# Shaping a minibinder for a bacterial GxxExxY protein

The target is a bacterial GxxExxY protein, named for a short sequence motif. Its binding site spans a helix near the N-terminus, a strand near the C-terminus and the adjoining loops.

Target sequence: MSTGSLIHSEISKAIIGSAMTVLNTLKPGLSEKAYENALVIELRKRGHQVNQQKRHDVFYDGILIDTLIPDMIVDELVIADPKVKDDFTPTDQAQVIGYLAISGLKLALLLNFKHADLQWKRVVR

Starting minibinder, 67 residues: DDEPLDRAEVDEYFRLLERFAAFVEREERRGNPEARAYLEILREFDTGTPTKRRLAELREAVRERVR

Predicted complex (target, then binder):
Amino acid sequence: MSTGSLIHSEISKAIIGSAMTVLNTLKPGLSEKAYENALVIELRKRGHQVNQQKRHDVFYDGILIDTLIPDMIVDELVIADPKVKDDFTPTDQAQVIGYLAISGLKLALLLNFKHADLQWKRVVR
Amino acid sequence: DDEPLDRAEVDEYFRLLERFAAFVEREERRGNPEARAYLEILREFDTGTPTKRRLAELREAVRERVR
Repeated sequence: MSTGSLIHSEISKAIIGSAMTVLNTLKPGLSEKAYENALVIELRKRGHQVNQQKRHDVFYDGILIDTLIPDMIVDELVIADPKVKDDFTPTDQAQVIGYLAISGLKLALLLNFKHADLQWKRVVR
Repeated sequence: DDEPLDRAEVDEYFRLLERFAAFVEREERRGNPEARAYLEILREFDTGTPTKRRLAELREAVRERVR
């Protein structure tokens, strides 16, 4: 039980590097979905498993009450959440925390493609 | 200052975080009462928005504490 371990650092570097390549290639100005799709393509080219738009149903007493759909899950370990906005918000962080709680995963990456250089943030549950 | 990291700087950032995390783990095993404070420093860097300024701060944090 190591409280000092850096969770999923290799996968994080791989996702961030792929996102930087996507942004450098496409430049700012496209839709969020365009960057999402390009990132999926780039990650798969580099040999990663990517589950795009996988549904996660939420039940209360056996009754379906919600469905959460993370943009992508990389190598079954890390959620990647592309954004195109001026800055990350508390709402962005809360959304991916919800995804982590339902999926049982521990790490999400927020990735902002709005600007010339990639902005990113690790969200750890 | 607050500029985003380039590719090489991202690699350095993760290397330094990994070194710092290993240091925290060692100090926890040794029973160092300061290990909790070191863990909080690690978490601050791990969950913040990385910039050139934060990288410089992380370099210094590692230099001061990690041998």

All structures and effects on binding here come from a model, with nothing measured in the lab. Each design mutates the best binder so far, called the parent sequence.

## The binder's helices and their flanks

What happens with Leu5 to Arg, Val10 to Ala, Ala21 to Pro and Pro50 to Ile?

Result: The design is predicted to bind much more weakly, and the model cannot place it confidently. In the parent, Val10 rests on target Ile16 and Pro50 on target Trp120, while Leu5 and Ala21 only graze the surface. Proline may disrupt the first helix, though any of the four could contribute.

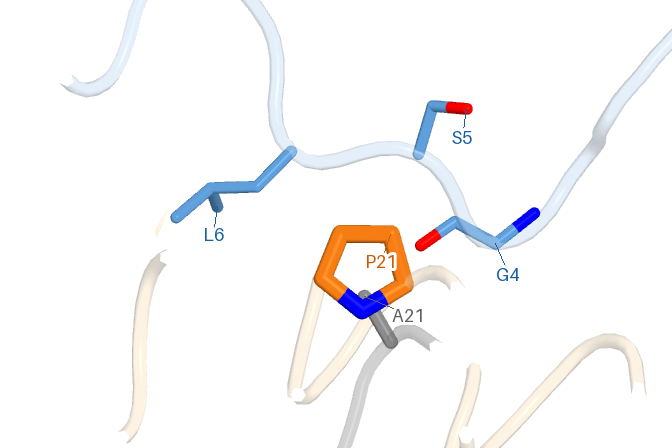
Ala21 to Pro, overlaid on the parent's pose near target Gly4, Ser5 and Leu6, with the old side chain gray, the new one orange and target residues blue. In every panel, a dashed line is a polar contact in that particular model; the text counts only contacts that most of the models share.

What about Glu18 to Val, Leu39 to Asp, Asp46 to Arg and Thr47 to Val?

Result: These mutations are expected to hurt badly, and no reliable pose emerges. The parent's Glu18 hydrogen-bonds to target Ser9, Leu39 touches target Thr3, and Asp46 forms a salt bridge with target Arg122. Replacing that attraction with two positive charges is one plausible cause.

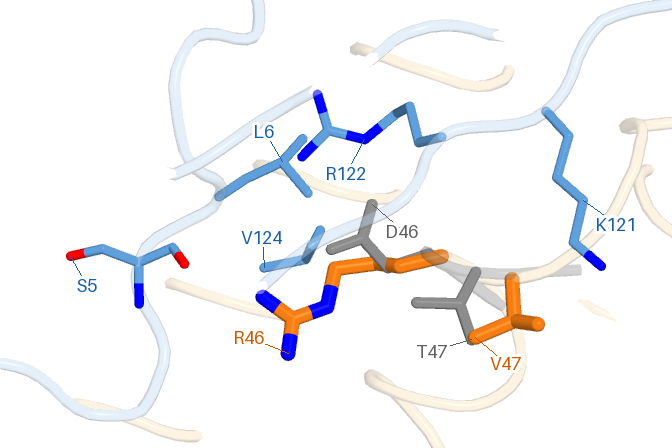
Asp46 to Arg and Thr47 to Val, overlaid on the parent's pose near target Lys121, Arg122 and Val124.

Does Glu28 to Lys, in the first helix, make a difference?

Result: It is predicted to be neutral. Neither side chain holds a steady target contact, which probably explains why reversing the charge matters so little. The parent stays.

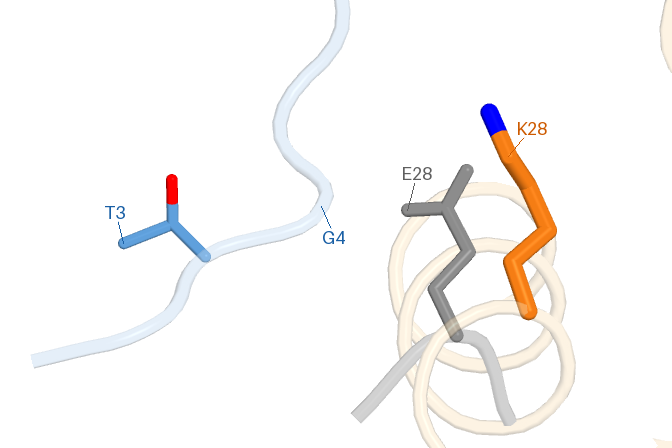
Glu28 to Lys, with target Thr3 and Gly4.

## The loops and the target's strand

How does Pro4 to Phe fare in the binder's opening loop?

Result: It is predicted to bind much more tightly, and becomes the parent sequence. Proline packs against target Asp117 alone, whereas phenylalanine also reaches target His115, Leu118 and Gln119. The broad ring likely covers surface that proline leaves exposed. Elsewhere, binder Thr47 settles against target Val124.

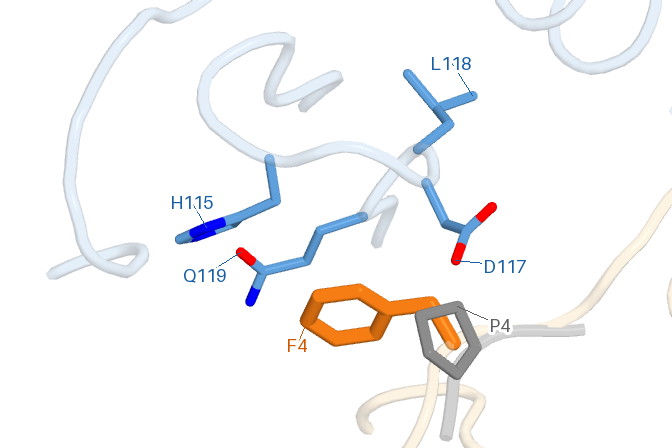
Pro4 to Phe, with target His115, Asp117, Leu118 and Gln119.

What follows from Leu5 to Tyr, Leu17 to Val, Glu25 to Met and Pro50 to Leu?

Result: The design falls far behind in the prediction, with its placement uncertain. In the parent, Leu17 meets target Leu6, Glu25 meets target Met1, and Pro50 meets target Trp120. Valine is shorter than leucine and less suited to helices, so it may weaken the first of these contacts.

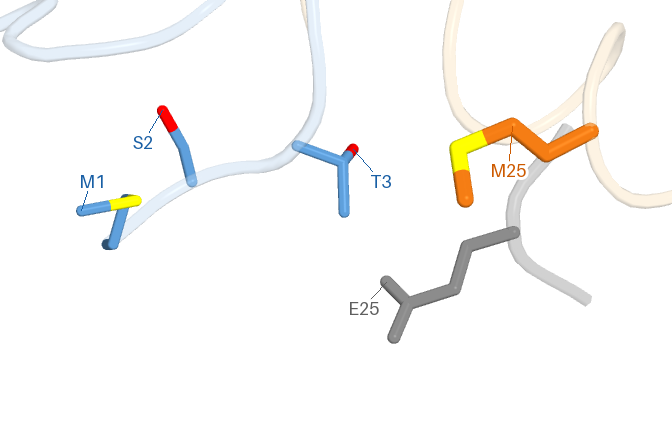
Glu25 to Met, with target Met1, Ser2 and Thr3.

And Pro50 to Glu on its own?

Result: This mutation is predicted to be strongly deleterious, leaving no dependable pose. Proline lies against target Trp120, and a long, charged side chain probably suits that spot beside the aromatic ring poorly.

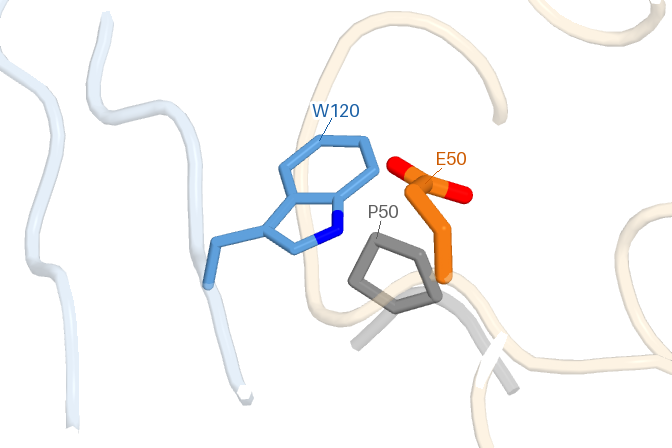
Pro50 to Glu, with target Trp120.

What do Leu5 to Ile, Asp46 to Trp and Thr49 to Asn do together?

Result: They score far below the parent in the prediction. Ile5 reaches target Trp120, Asn49 makes only glancing contact, and Trp46 spreads over target Leu6, Ile7, Leu107, Arg122 and Val124. However, the salt bridge to target Arg122 disappears, and binder Val10 leaves target Ile16. The added packing apparently cannot offset the losses.

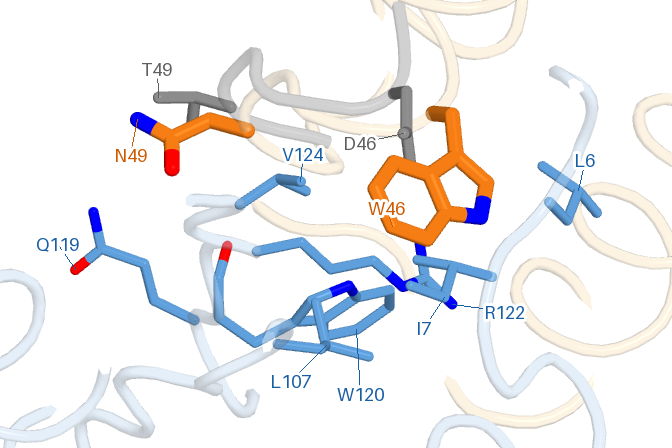
Asp46 to Trp and Thr49 to Asn, with target Leu6, Ile7, Leu107, Trp120, Arg122 and Val124.

## Between the target's helix and strand

What is the effect of Phe4 to Thr, Phe14 to Asp, Glu18 to Tyr and Gly48 to Gln?

Result: Much weaker binding is predicted, and the model finds no convincing arrangement. The parent's Phe14 nestles among target Ser9, Ser12, Lys13, Ile16, Trp120 and Arg122. Aspartate would put a charge into that partly hydrophobic pocket, a likely cost on top of losing the Phe4 ring.

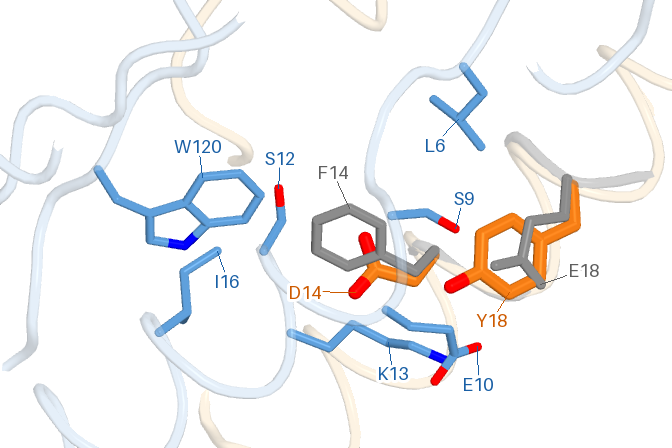
Phe14 to Asp and Glu18 to Tyr, overlaid on the parent's pose near target Ser9, Lys13, Ile16 and Trp120.

How do Val10 to Thr, Tyr38 to Trp and Gly48 to Ala compare?

Result: The trio is expected to help, and all three carry forward. Val10 touches target Ile16, Met20 and Trp120, while Thr10 keeps only Met20. Position 38 has no steady contact either way, and Ala48 just brushes the strand. Binder Glu18 gains a salt bridge to target Lys13, but with other contacts lost, the reason for the gain is unclear.

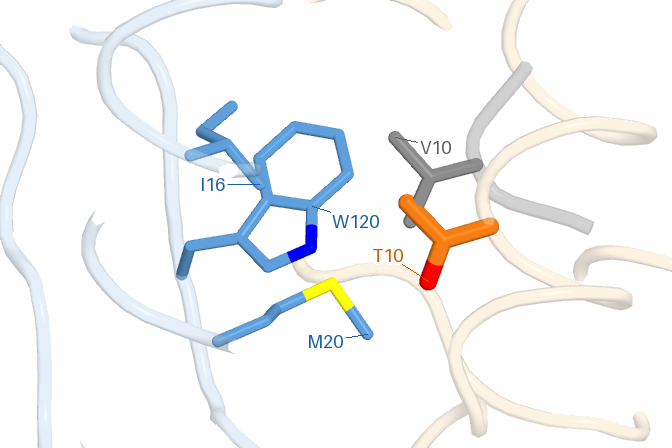
Val10 to Thr, with target Ile16, Met20 and Trp120.

Does Asp6 to Asn, just before the first helix, matter?

Result: The prediction is about level, so the parent is kept. Both side chains only skim target Met20 and Asp117, suggesting that this charge contributes little.

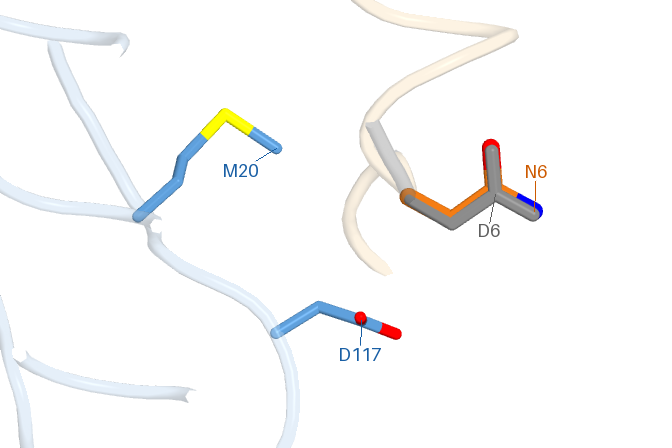
Asp6 to Asn, with target Met20 and Asp117.

## The target's N-terminal loop and Trp120

What if Asp6 to Asn is joined by Phe4 to Leu, Glu18 to Phe and Glu25 to Gln?

Result: The combination is predicted to be highly deleterious, with no trustworthy pose. It removes the Phe4 ring and Glu18's salt bridge to target Lys13. It also alters Glu25, which hydrogen-bonds to target Thr3, Gly4 and Ser5 in the parent. Since Asn6 alone is neutral, suspicion falls on the other three.

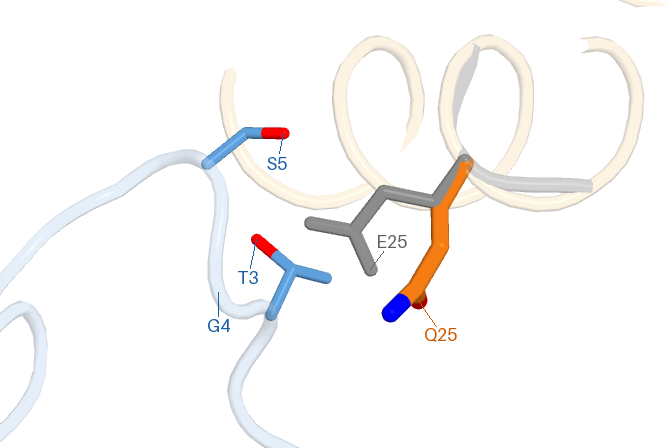
Glu25 to Gln, overlaid on the parent's pose near target Thr3, Gly4 and Ser5.

Where do Asp11 to Ala, Arg36 to Ala, Leu42 to Phe and Pro50 to Ser lead?

Result: This design comes out ahead in the prediction and becomes the parent. Positions 11 and 36 have no steady target contact before or after, and Phe42 meets target Leu6 as leucine does. Ser50 keeps the packing against target Trp120 and adds hydrogen bonds to its backbone, one from the binder's own backbone. Serine offers a hydroxyl and a backbone NH that proline lacks, an appealing explanation, though it is not tested alone.

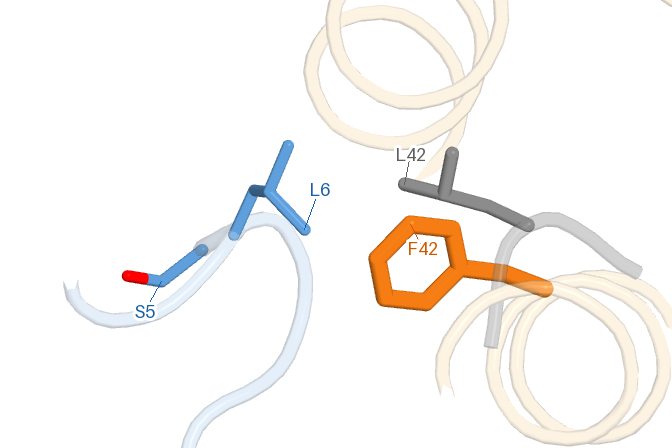
Leu42 to Phe, with target Ser5 and Leu6.

What comes of Phe14 to Arg, Glu18 to Arg and Ser50 to Thr?

Result: They are expected to hurt severely, and the pose becomes uncertain. In the parent, Phe14 packs against target Lys13 and Arg122, and Glu18 pairs with that lysine, so the new arginines may be repelled. Threonine's extra methyl could also crowd the bonds to target Trp120.

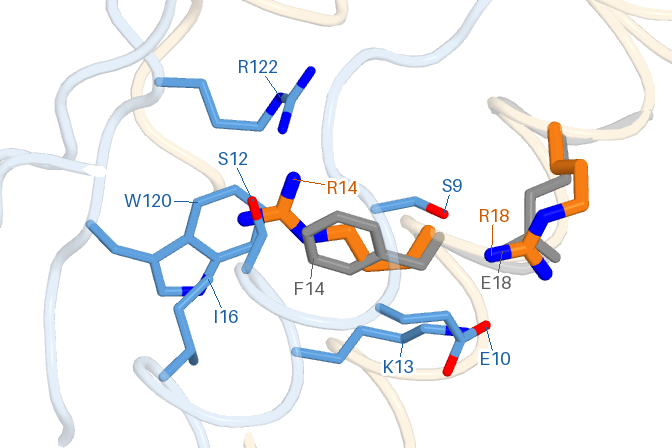
Phe14 to Arg and Glu18 to Arg, overlaid on the parent's pose near target Glu10, Lys13, Trp120 and Arg122.

How does the model treat Glu28 to Gln?

Result: Predicted binding is essentially unchanged, and the parent remains. Glu28 now hydrogen-bonds to target Thr3, while glutamine makes no lasting contact. This peripheral bond seems dispensable.

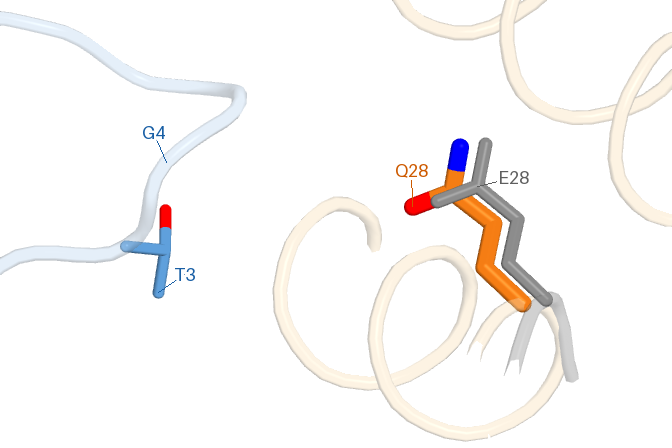
Glu28 to Gln, with target Thr3 and Gly4.

## Along the strand and its adjoining loop

What about Thr10 to Tyr, Asp46 to Glu and Ser50 to Trp?

Result: The model scores this design far below the parent and cannot settle on a pose. Thr10 and Ser50 both sit against target Trp120, where large rings may not fit. Glu46 keeps its charge, but its extra length could disturb the pairing with target Arg122.

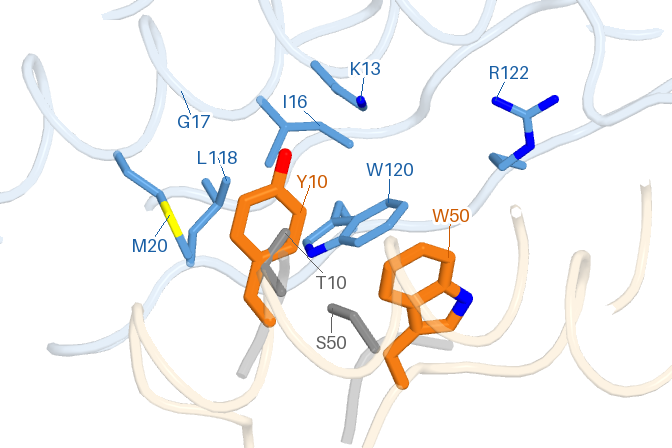
Thr10 to Tyr and Ser50 to Trp, with target Ile16, Met20, Trp120 and Arg122.

What happens with Phe4 to Asn, Glu18 to Asp, Leu39 to Gln and Ala48 to Ile?

Result: The design is predicted to bind far more weakly. Asn4 hydrogen-bonds to the backbone of target Asp117 but loses target His115. Asp18 keeps the salt bridge to target Lys13, Gln39 leaves target Thr3, and Ile48 hardly engages. Binder Thr47 and Ser50 also lose their hydrogen bonds to the strand's backbone, which may account for part of the drop.

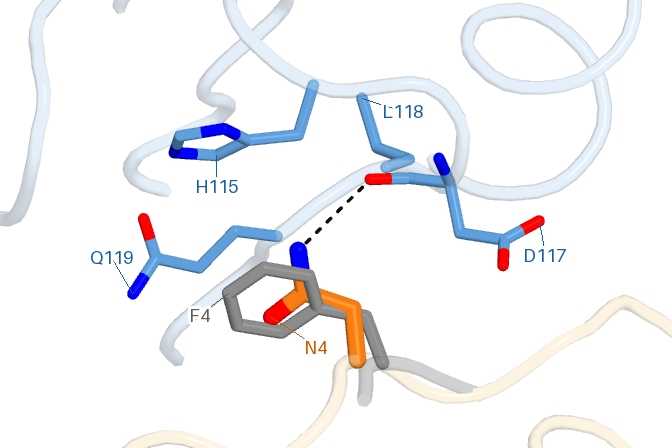
Phe4 to Asn, with target His115, Asp117, Leu118 and Gln119.

## What this target wants

The best design has Phe4, Thr10, Ala11, Ala36, Trp38, Phe42, Ala48 and Ser50. It scores far above the start, with a confidently predicted interface.

Final sequence: DDEFLDRAETAEYFRLLERFAAFVEREERRGNPEAAAWLEIFREFDTATSTKRRLAELREAVRERVR

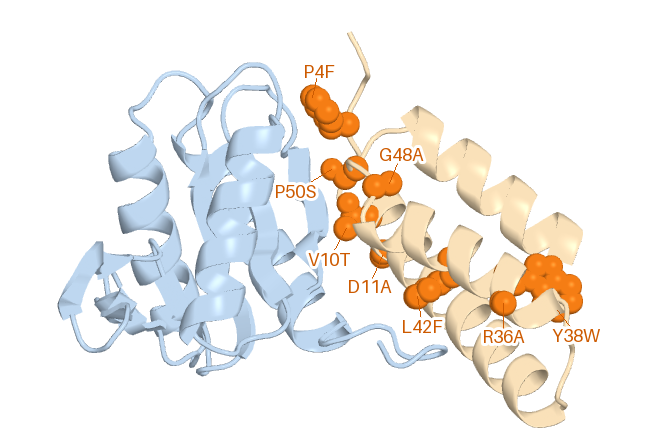
The final complex, with the target pale blue, the binder pale orange and side chains that differ from the start as orange spheres.

The predictions favor an aromatic ring at binder position 4, against target His115, Asp117 and Gln119, the one gain traced to a single mutation. Other preferences are mostly inferred from contacts and grouped mutations. Binder Phe14 fills the pocket by target Ile16 and Trp120, with Tyr13 and a compact residue at position 10 also meeting that tryptophan. Hydrophobic Leu17 and Phe42 cover target Leu6.

Among polar contacts, the model favors acidic Glu18 and Asp46 opposite target Lys13 and Arg122, and retains Arg7's hydrogen bonds to target Gly17 and Thr21. Binder Thr47 and a small Ser50 bond to the strand's backbone, while positions 6 and 28 tolerate the swaps tried.

The predictions argue against charge at position 14, positive residues at 18 or 46, bulky or acidic side chains at 50, proline within the first helix, and giving up either phenylalanine at 4 or 14.